# Design review: a nanobody against an Rrf2 family regulator

A threonine on a β-strand stood out at this site, touched in the starting model by both side chains and backbone of the nanobody's CDR3. It belonged to the target, an Rrf2 family transcriptional regulator from the Patescibacteria group.

Target sequence: MFNINERTHSGLILMTCLAEQVGEFMTLKYVAQRMKLSEGYLEEVAAALRSAGLITGRTGPKGGYALTRPPEKITTEDVVTALEGPIALVGCQSNGIACPVEGGCSSKRVWNALQRKIQSSLRETTLAEIASA

Starting nanobody: QVQLQESGGGLEQPGGSLRLSCATSGVGFNILLIGWYRQAPGKQRELVATFLDDGSTYYADFVEGRFTISRDNAKNTVYLQMNGLRPEDTAVYYCHALIRPTGEEDADFYWGQGTQVTVSS

That threonine was the target's T56. CDR3 also formed salt bridges with target R50 and R58 and covered the loop from G23 to F25, while CDR2 met the target loop carrying P70, E72 and K73. Numbering is sequential along each chain rather than by an antibody scheme, and all mutations were in the binder. Each candidate was made from the best design so far, called the parent. All structures and outcomes here were computational predictions, untested by experiment.

## L to W at position 98, F to Y at position 109

Given these CDR3 mutations, the model expected greatly diminished binding. L98 had rested against target T56 and T68, and F109 against G23, E24, F25 and A66. No reliable pose emerged. The larger side chains may have crowded the interface, but their effects could not be separated.

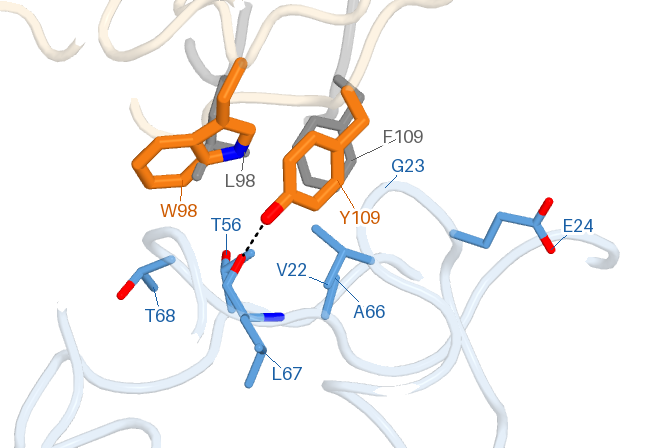
L to W at position 98 and F to Y at position 109 near target G23, T56 and T68, with old side chains gray, new ones orange and target residues blue. Only one of the repeated predictions is pictured each time, with dashes for its possible hydrogen bonds; the text goes by what most predictions agree on, which may be fewer bonds.

## L to F at position 98, T to G at 102, A to E at 107, F to H at 109

This set rendered the binder far less sticky in the prediction, with no trustworthy placement. T102 had made no steady contact, but A107 had hydrogen-bonded through its backbone to target T56. A bulky, charged glutamate may have fitted poorly there, while histidine offered a less hydrophobic ring than F109.

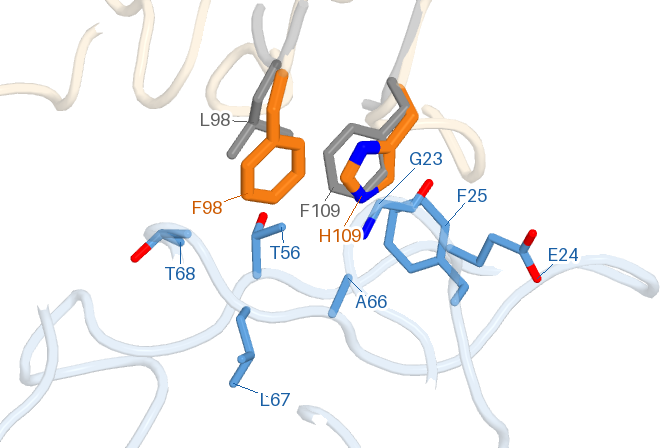
F to H at position 109 and L to F at position 98, overlaid on the parent's pose near target F25 and T56.

## L to T at position 33, L to Y at 52, S to T at 56, L to Y at 98

The binder was altered in all three CDRs, and its predicted grip was thereby greatly loosened. L33 had grazed target T68 and R69, binder S56 had grazed K73, and L52 had leaned on P70 and K73. The complex was uncertain, perhaps because three leucines gave way to more polar side chains of different shapes.

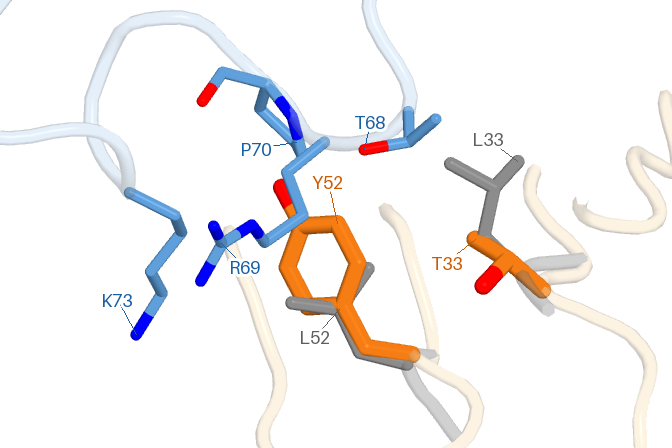
L to Y at position 52 and L to T at position 33, overlaid on the parent's pose near target T68, P70 and K73.

## L to D at position 33, Y to R at 58, L to Y at 98, A to G at 107

With these mutations, much weaker binding was expected, and the model settled on no pose. Binder Y58, in CDR2, had lain against target P70 and hydrogen-bonded to E72. Arginine could in principle pair with E72, but it lacked the aromatic ring and might have been repelled by target K73.

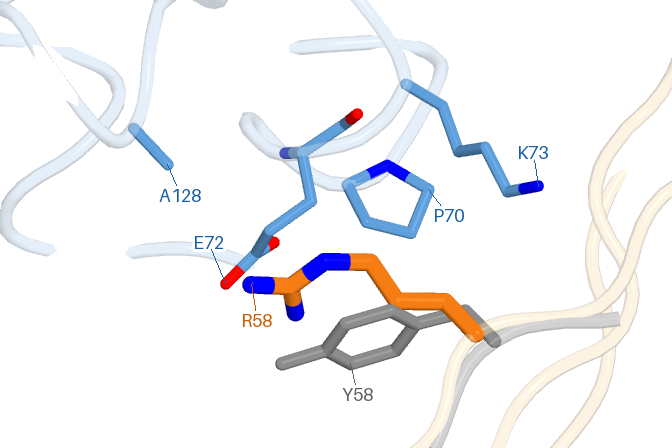
Y to R at position 58, overlaid on the parent's pose near target P70, E72 and K73.

## L to M at position 52, L to N at position 98

This pair made the modelled binder far less sticky and its position unclear. Methionine kept a hydrophobic side chain where L52 had met target P70. Asparagine put a polar amide where L98 had covered target T56 and T68, making it the likelier, though unproven, cause.

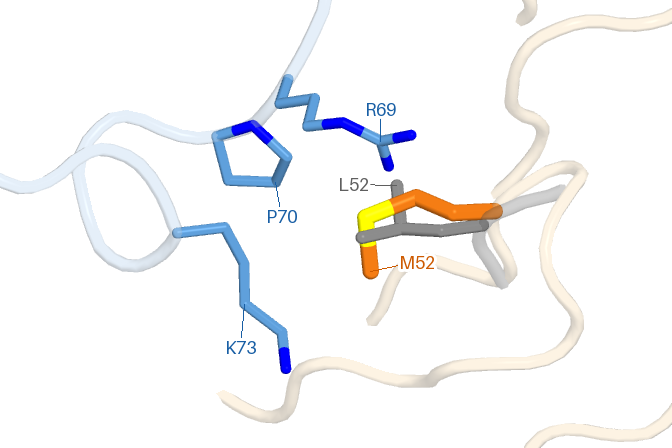
L to M at position 52 beside target R69, P70 and K73.

## A to S at position 107

The binder was altered by one hydroxyl in CDR3, and its predicted grip tightened. Alanine had offered only a backbone hydrogen bond to target T56. Serine hydrogen-bonded to T56, nestled against it and formed a backbone-to-backbone bond with target G57, as paired strands do.

Its neighbours adjusted. Binder D106 left target G57 for R58 and the backbone of T59, and E105 traded its salt bridge with target R50 for a backbone hydrogen bond. The small polar residue apparently seated the loop better along the strand. This candidate became the parent.

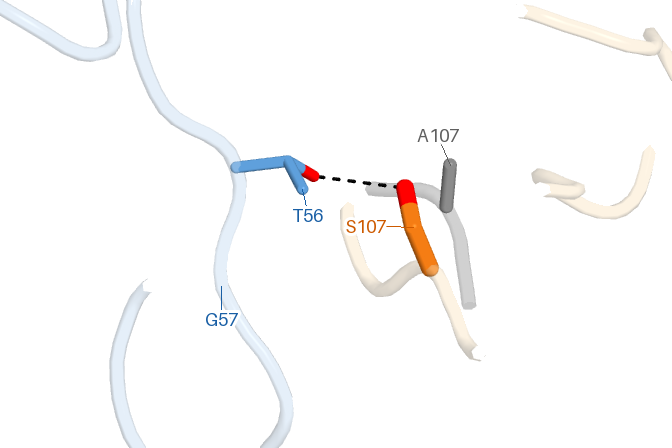
A to S at position 107 beside target T56 and G57.

## F to A at position 29, T to E at 102, E to K at 105, D to W at 108

Given these mutations, the model expected improved binding. Positions 29, in CDR1, and 102 had no steady target contact before or after. K105 kept the backbone bond to target R50 despite the charge reversal. W108 gave up the salt bridge to target R58 but stayed against it, plausibly because an indole suits arginine's flat, cationic group.

Elsewhere, binder L32 gained contact with target T56, and L52 lost R69. No single mutation could take the credit, and all four were carried into the new parent.

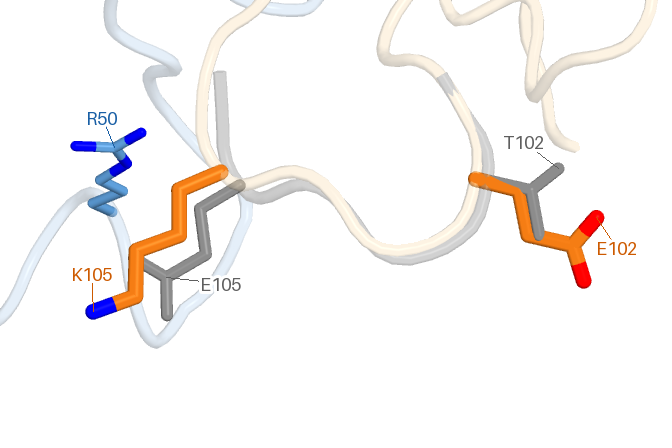
E to K at position 105 and T to E at position 102, shown with target R50.

## T to S at position 57, Y to H at 58, L to F at 98, R to V at 100

These changes left the binder far less sticky by prediction, without a dependable pose. Binder T57 and R100 had only brushed target K73 and T56, respectively. Suspicion therefore fell on replacing Y58, which had spanned target P70, E72 and K73, and L98, which had sat on T56.

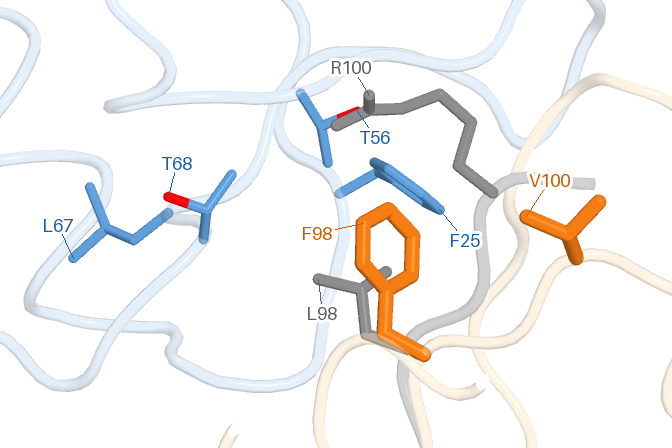
L to F at position 98 and R to V at position 100, overlaid on the parent's pose near target T56 and T68.

## Y to A at position 58, D to S at position 106

Two side chains were shortened, and the computed grip loosened sharply. D106 had lain against target R58 and T59, hydrogen-bonding to both the backbone and side chain of T59. Serine probably could not reproduce those bonds, and alanine removed the ring facing target P70. The model could not place this candidate reliably.

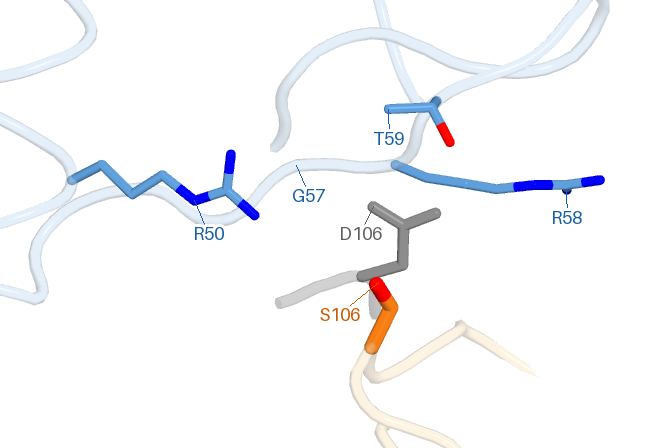
D to S at position 106, overlaid on the parent's pose near target R58 and T59.

## L to Y at position 52, Y to F at 58, L to F at 98, F to G at 109

For this combination, the model expected severely diminished binding and found no convincing complex. Position 58 lost the hydroxyl suited to target E72, glycine left no side chain to cover target G23 to F25, and two interface leucines became bulkier. Any of these could have contributed.

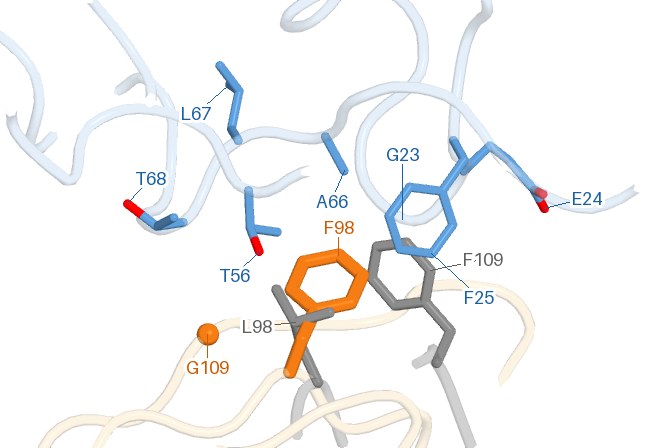
L to F at position 98 and F to G at position 109 near target G23, F25 and T56.

## Y to I at position 58

This mutation alone rendered the binder much less sticky in the model. Isoleucine still touched target P70 and K73, but both the packing and the hydrogen bond with E72 disappeared. Hydrophobic contact thus seemed insufficient without tyrosine's reach and polar tip.

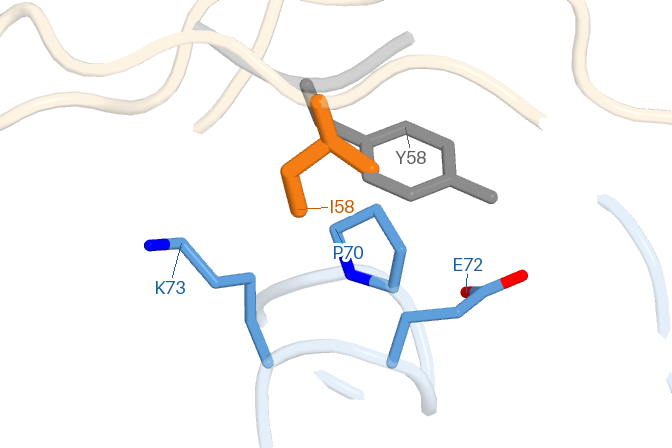
Y to I at position 58 beside target P70, E72 and K73.

## K to R at position 105, D to E at position 106

The binder took two charge-preserving mutations, and its predicted grip slackened greatly. E106 retained aspartate's contacts with target R58 and T59. R105 lost the backbone bond to target R50 and brought its positive charge close to that arginine. Binder L32 also left target T56, although D54 gained a salt bridge to target R69 and H96 reached G23.

Repulsion was a plausible cause, but since lysine had been tolerated, the placement of the charge would have mattered more than its sign. The longer glutamate may also have strained the loop.

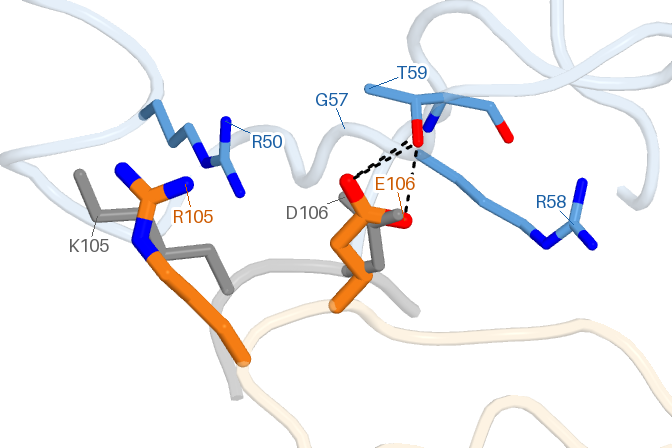
D to E at position 106 and K to R at position 105 near target R50, R58 and T59.

## K to D at position 105, F to M at position 109

Given this pair, the model expected better binding. D105 kept the backbone bond to target R50, and its negative charge may have suited that neighbour, though no salt bridge appeared. M109 covered target G23, E24 and F25 but no longer reached A66. The contacts did not clearly explain the gain. Both mutations passed into the new parent.

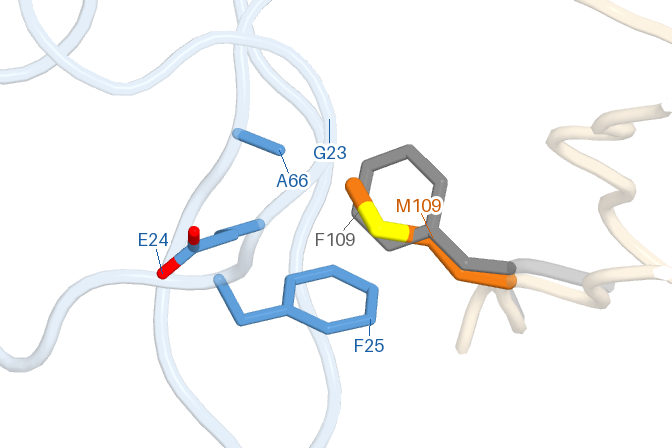
F to M at position 109 beside target G23, E24, F25 and A66.

## L to A at position 33, S to V at position 107

These mutations made the binder far less sticky in the calculation, and its pose became uncertain. L33 had by then settled against target T68, which alanine would struggle to reach. Valine removed the hydroxyl beside target T56, and its branching may have disturbed the backbone pairing with G57.

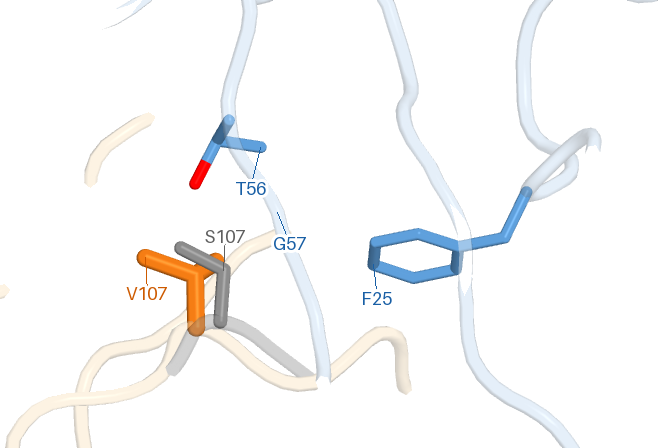
S to V at position 107 near target F25, T56 and G57.

## D to T at position 106, M to Y at position 109

CDR3 was altered at two contact positions, and the expected grip was greatly loosened, with no credible pose. Threonine lacked the carboxylate that had faced target T59. Tyrosine may have suited target G23 to F25 poorly, although a ring alone was unlikely to be the obstacle, since phenylalanine had fitted there.

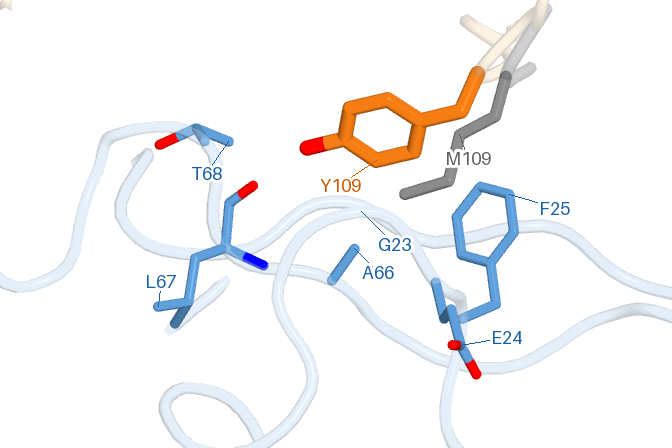
M to Y at position 109, overlaid on the parent's pose near target G23, F25 and A66.

## L to Y at position 33, S to D at 107, W to D at 108, M to F at 109

With these four mutations, predicted binding was much diminished. Several contacts were nevertheless added: Y33 extended from target T68 to R69 and P70, D108 regained the salt bridge to target R58, F109 regained A66, and binder T50 met P70.

D107 still bonded to target T56 but lost the backbone pairing with G57. Binder L32, D105 and W111 also lost their respective contacts with target T56, R50 and G23. The seating of CDR3 may have mattered more than the additions.

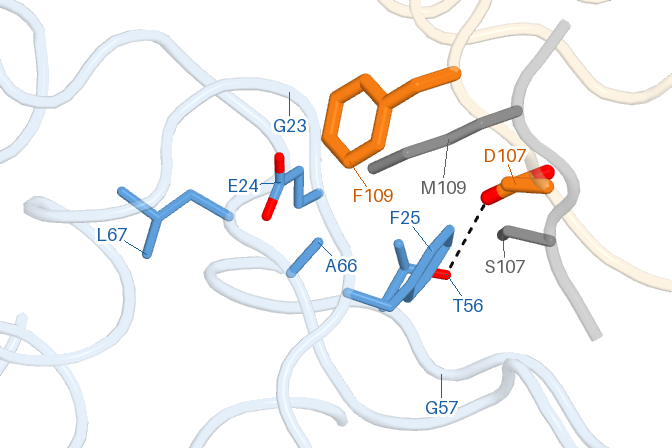
M to F at position 109 and S to D at position 107 near target F25, T56, G57 and A66.

## M to D at position 109

This single mutation rendered the modelled binder far less sticky. The pose changed, with D109 leaving target G23 to F25 and instead hydrogen-bonding to T56 and the backbone of G57. A short, charged side chain apparently could not replace methionine's nonpolar packing, and the parent was retained.

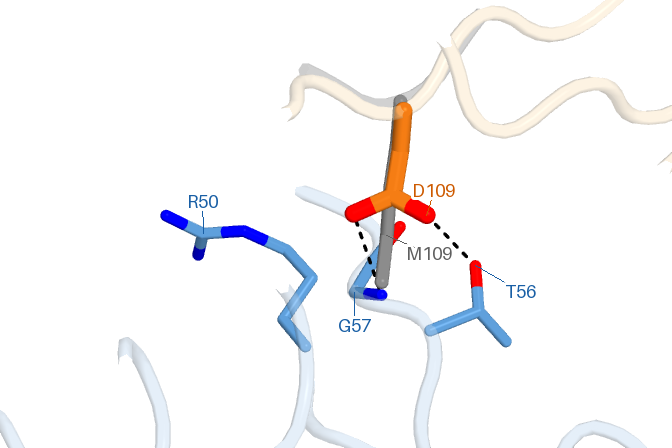
M to D at position 109 near target R50, T56 and G57, with the parent overlaid on the new pose.

## The resulting design

The best design was the candidate that introduced D105 and M109. It also carried A29, E102, S107 and W108. Its predicted binding was far better than that of the starting nanobody, and its interface was modelled with confidence.

Final sequence: QVQLQESGGGLEQPGGSLRLSCATSGVGANILLIGWYRQAPGKQRELVATFLDDGSTYYADFVEGRFTISRDNAKNTVYLQMNGLRPEDTAVYYCHALIRPEGEDDSWMYWGQGTQVTVSS

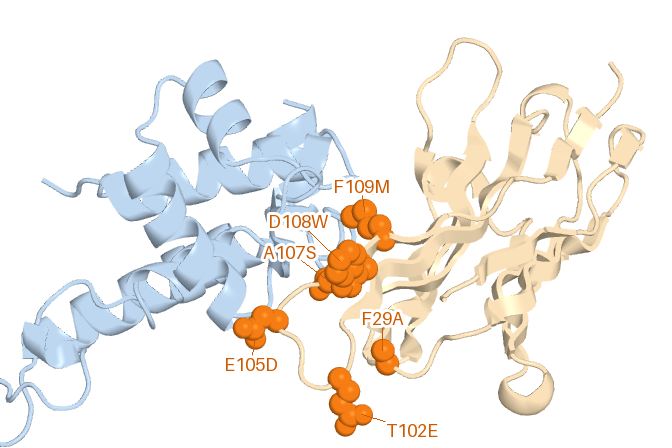
The whole final complex, with the target pale blue, the binder pale orange and side chains that differ from the start as orange spheres.

## What the predictions favored

The predictions favored a CDR3 lying along the target from T56 to T59, with a small hydroxyl-bearing serine at binder position 107 and an aspartate at 106 bonding to T59. Serine was the only improvement isolated by a single mutation. Tryptophan at 108 against target R58 and aspartate at 105 near R50 each arrived with other changes, and the best model needed no salt bridge to either arginine.

On the flanks, the models preferred tyrosine at binder position 58, reaching target P70, E72 and K73, and a hydrophobic methionine or phenylalanine at 109, covering G23 to F25. Binder leucines 32, 33, 52 and 98 supplied further packing, supported by framework residues Y37, L47 and W111.

The clearest changes to avoid were isoleucine at 58 and aspartate at 109, each predicted to be very costly alone. Aromatic or polar replacements for L98, larger residues at 107 and arginine at 105 also appeared only in much poorer candidates, but always alongside other mutations, so the case against each was less direct.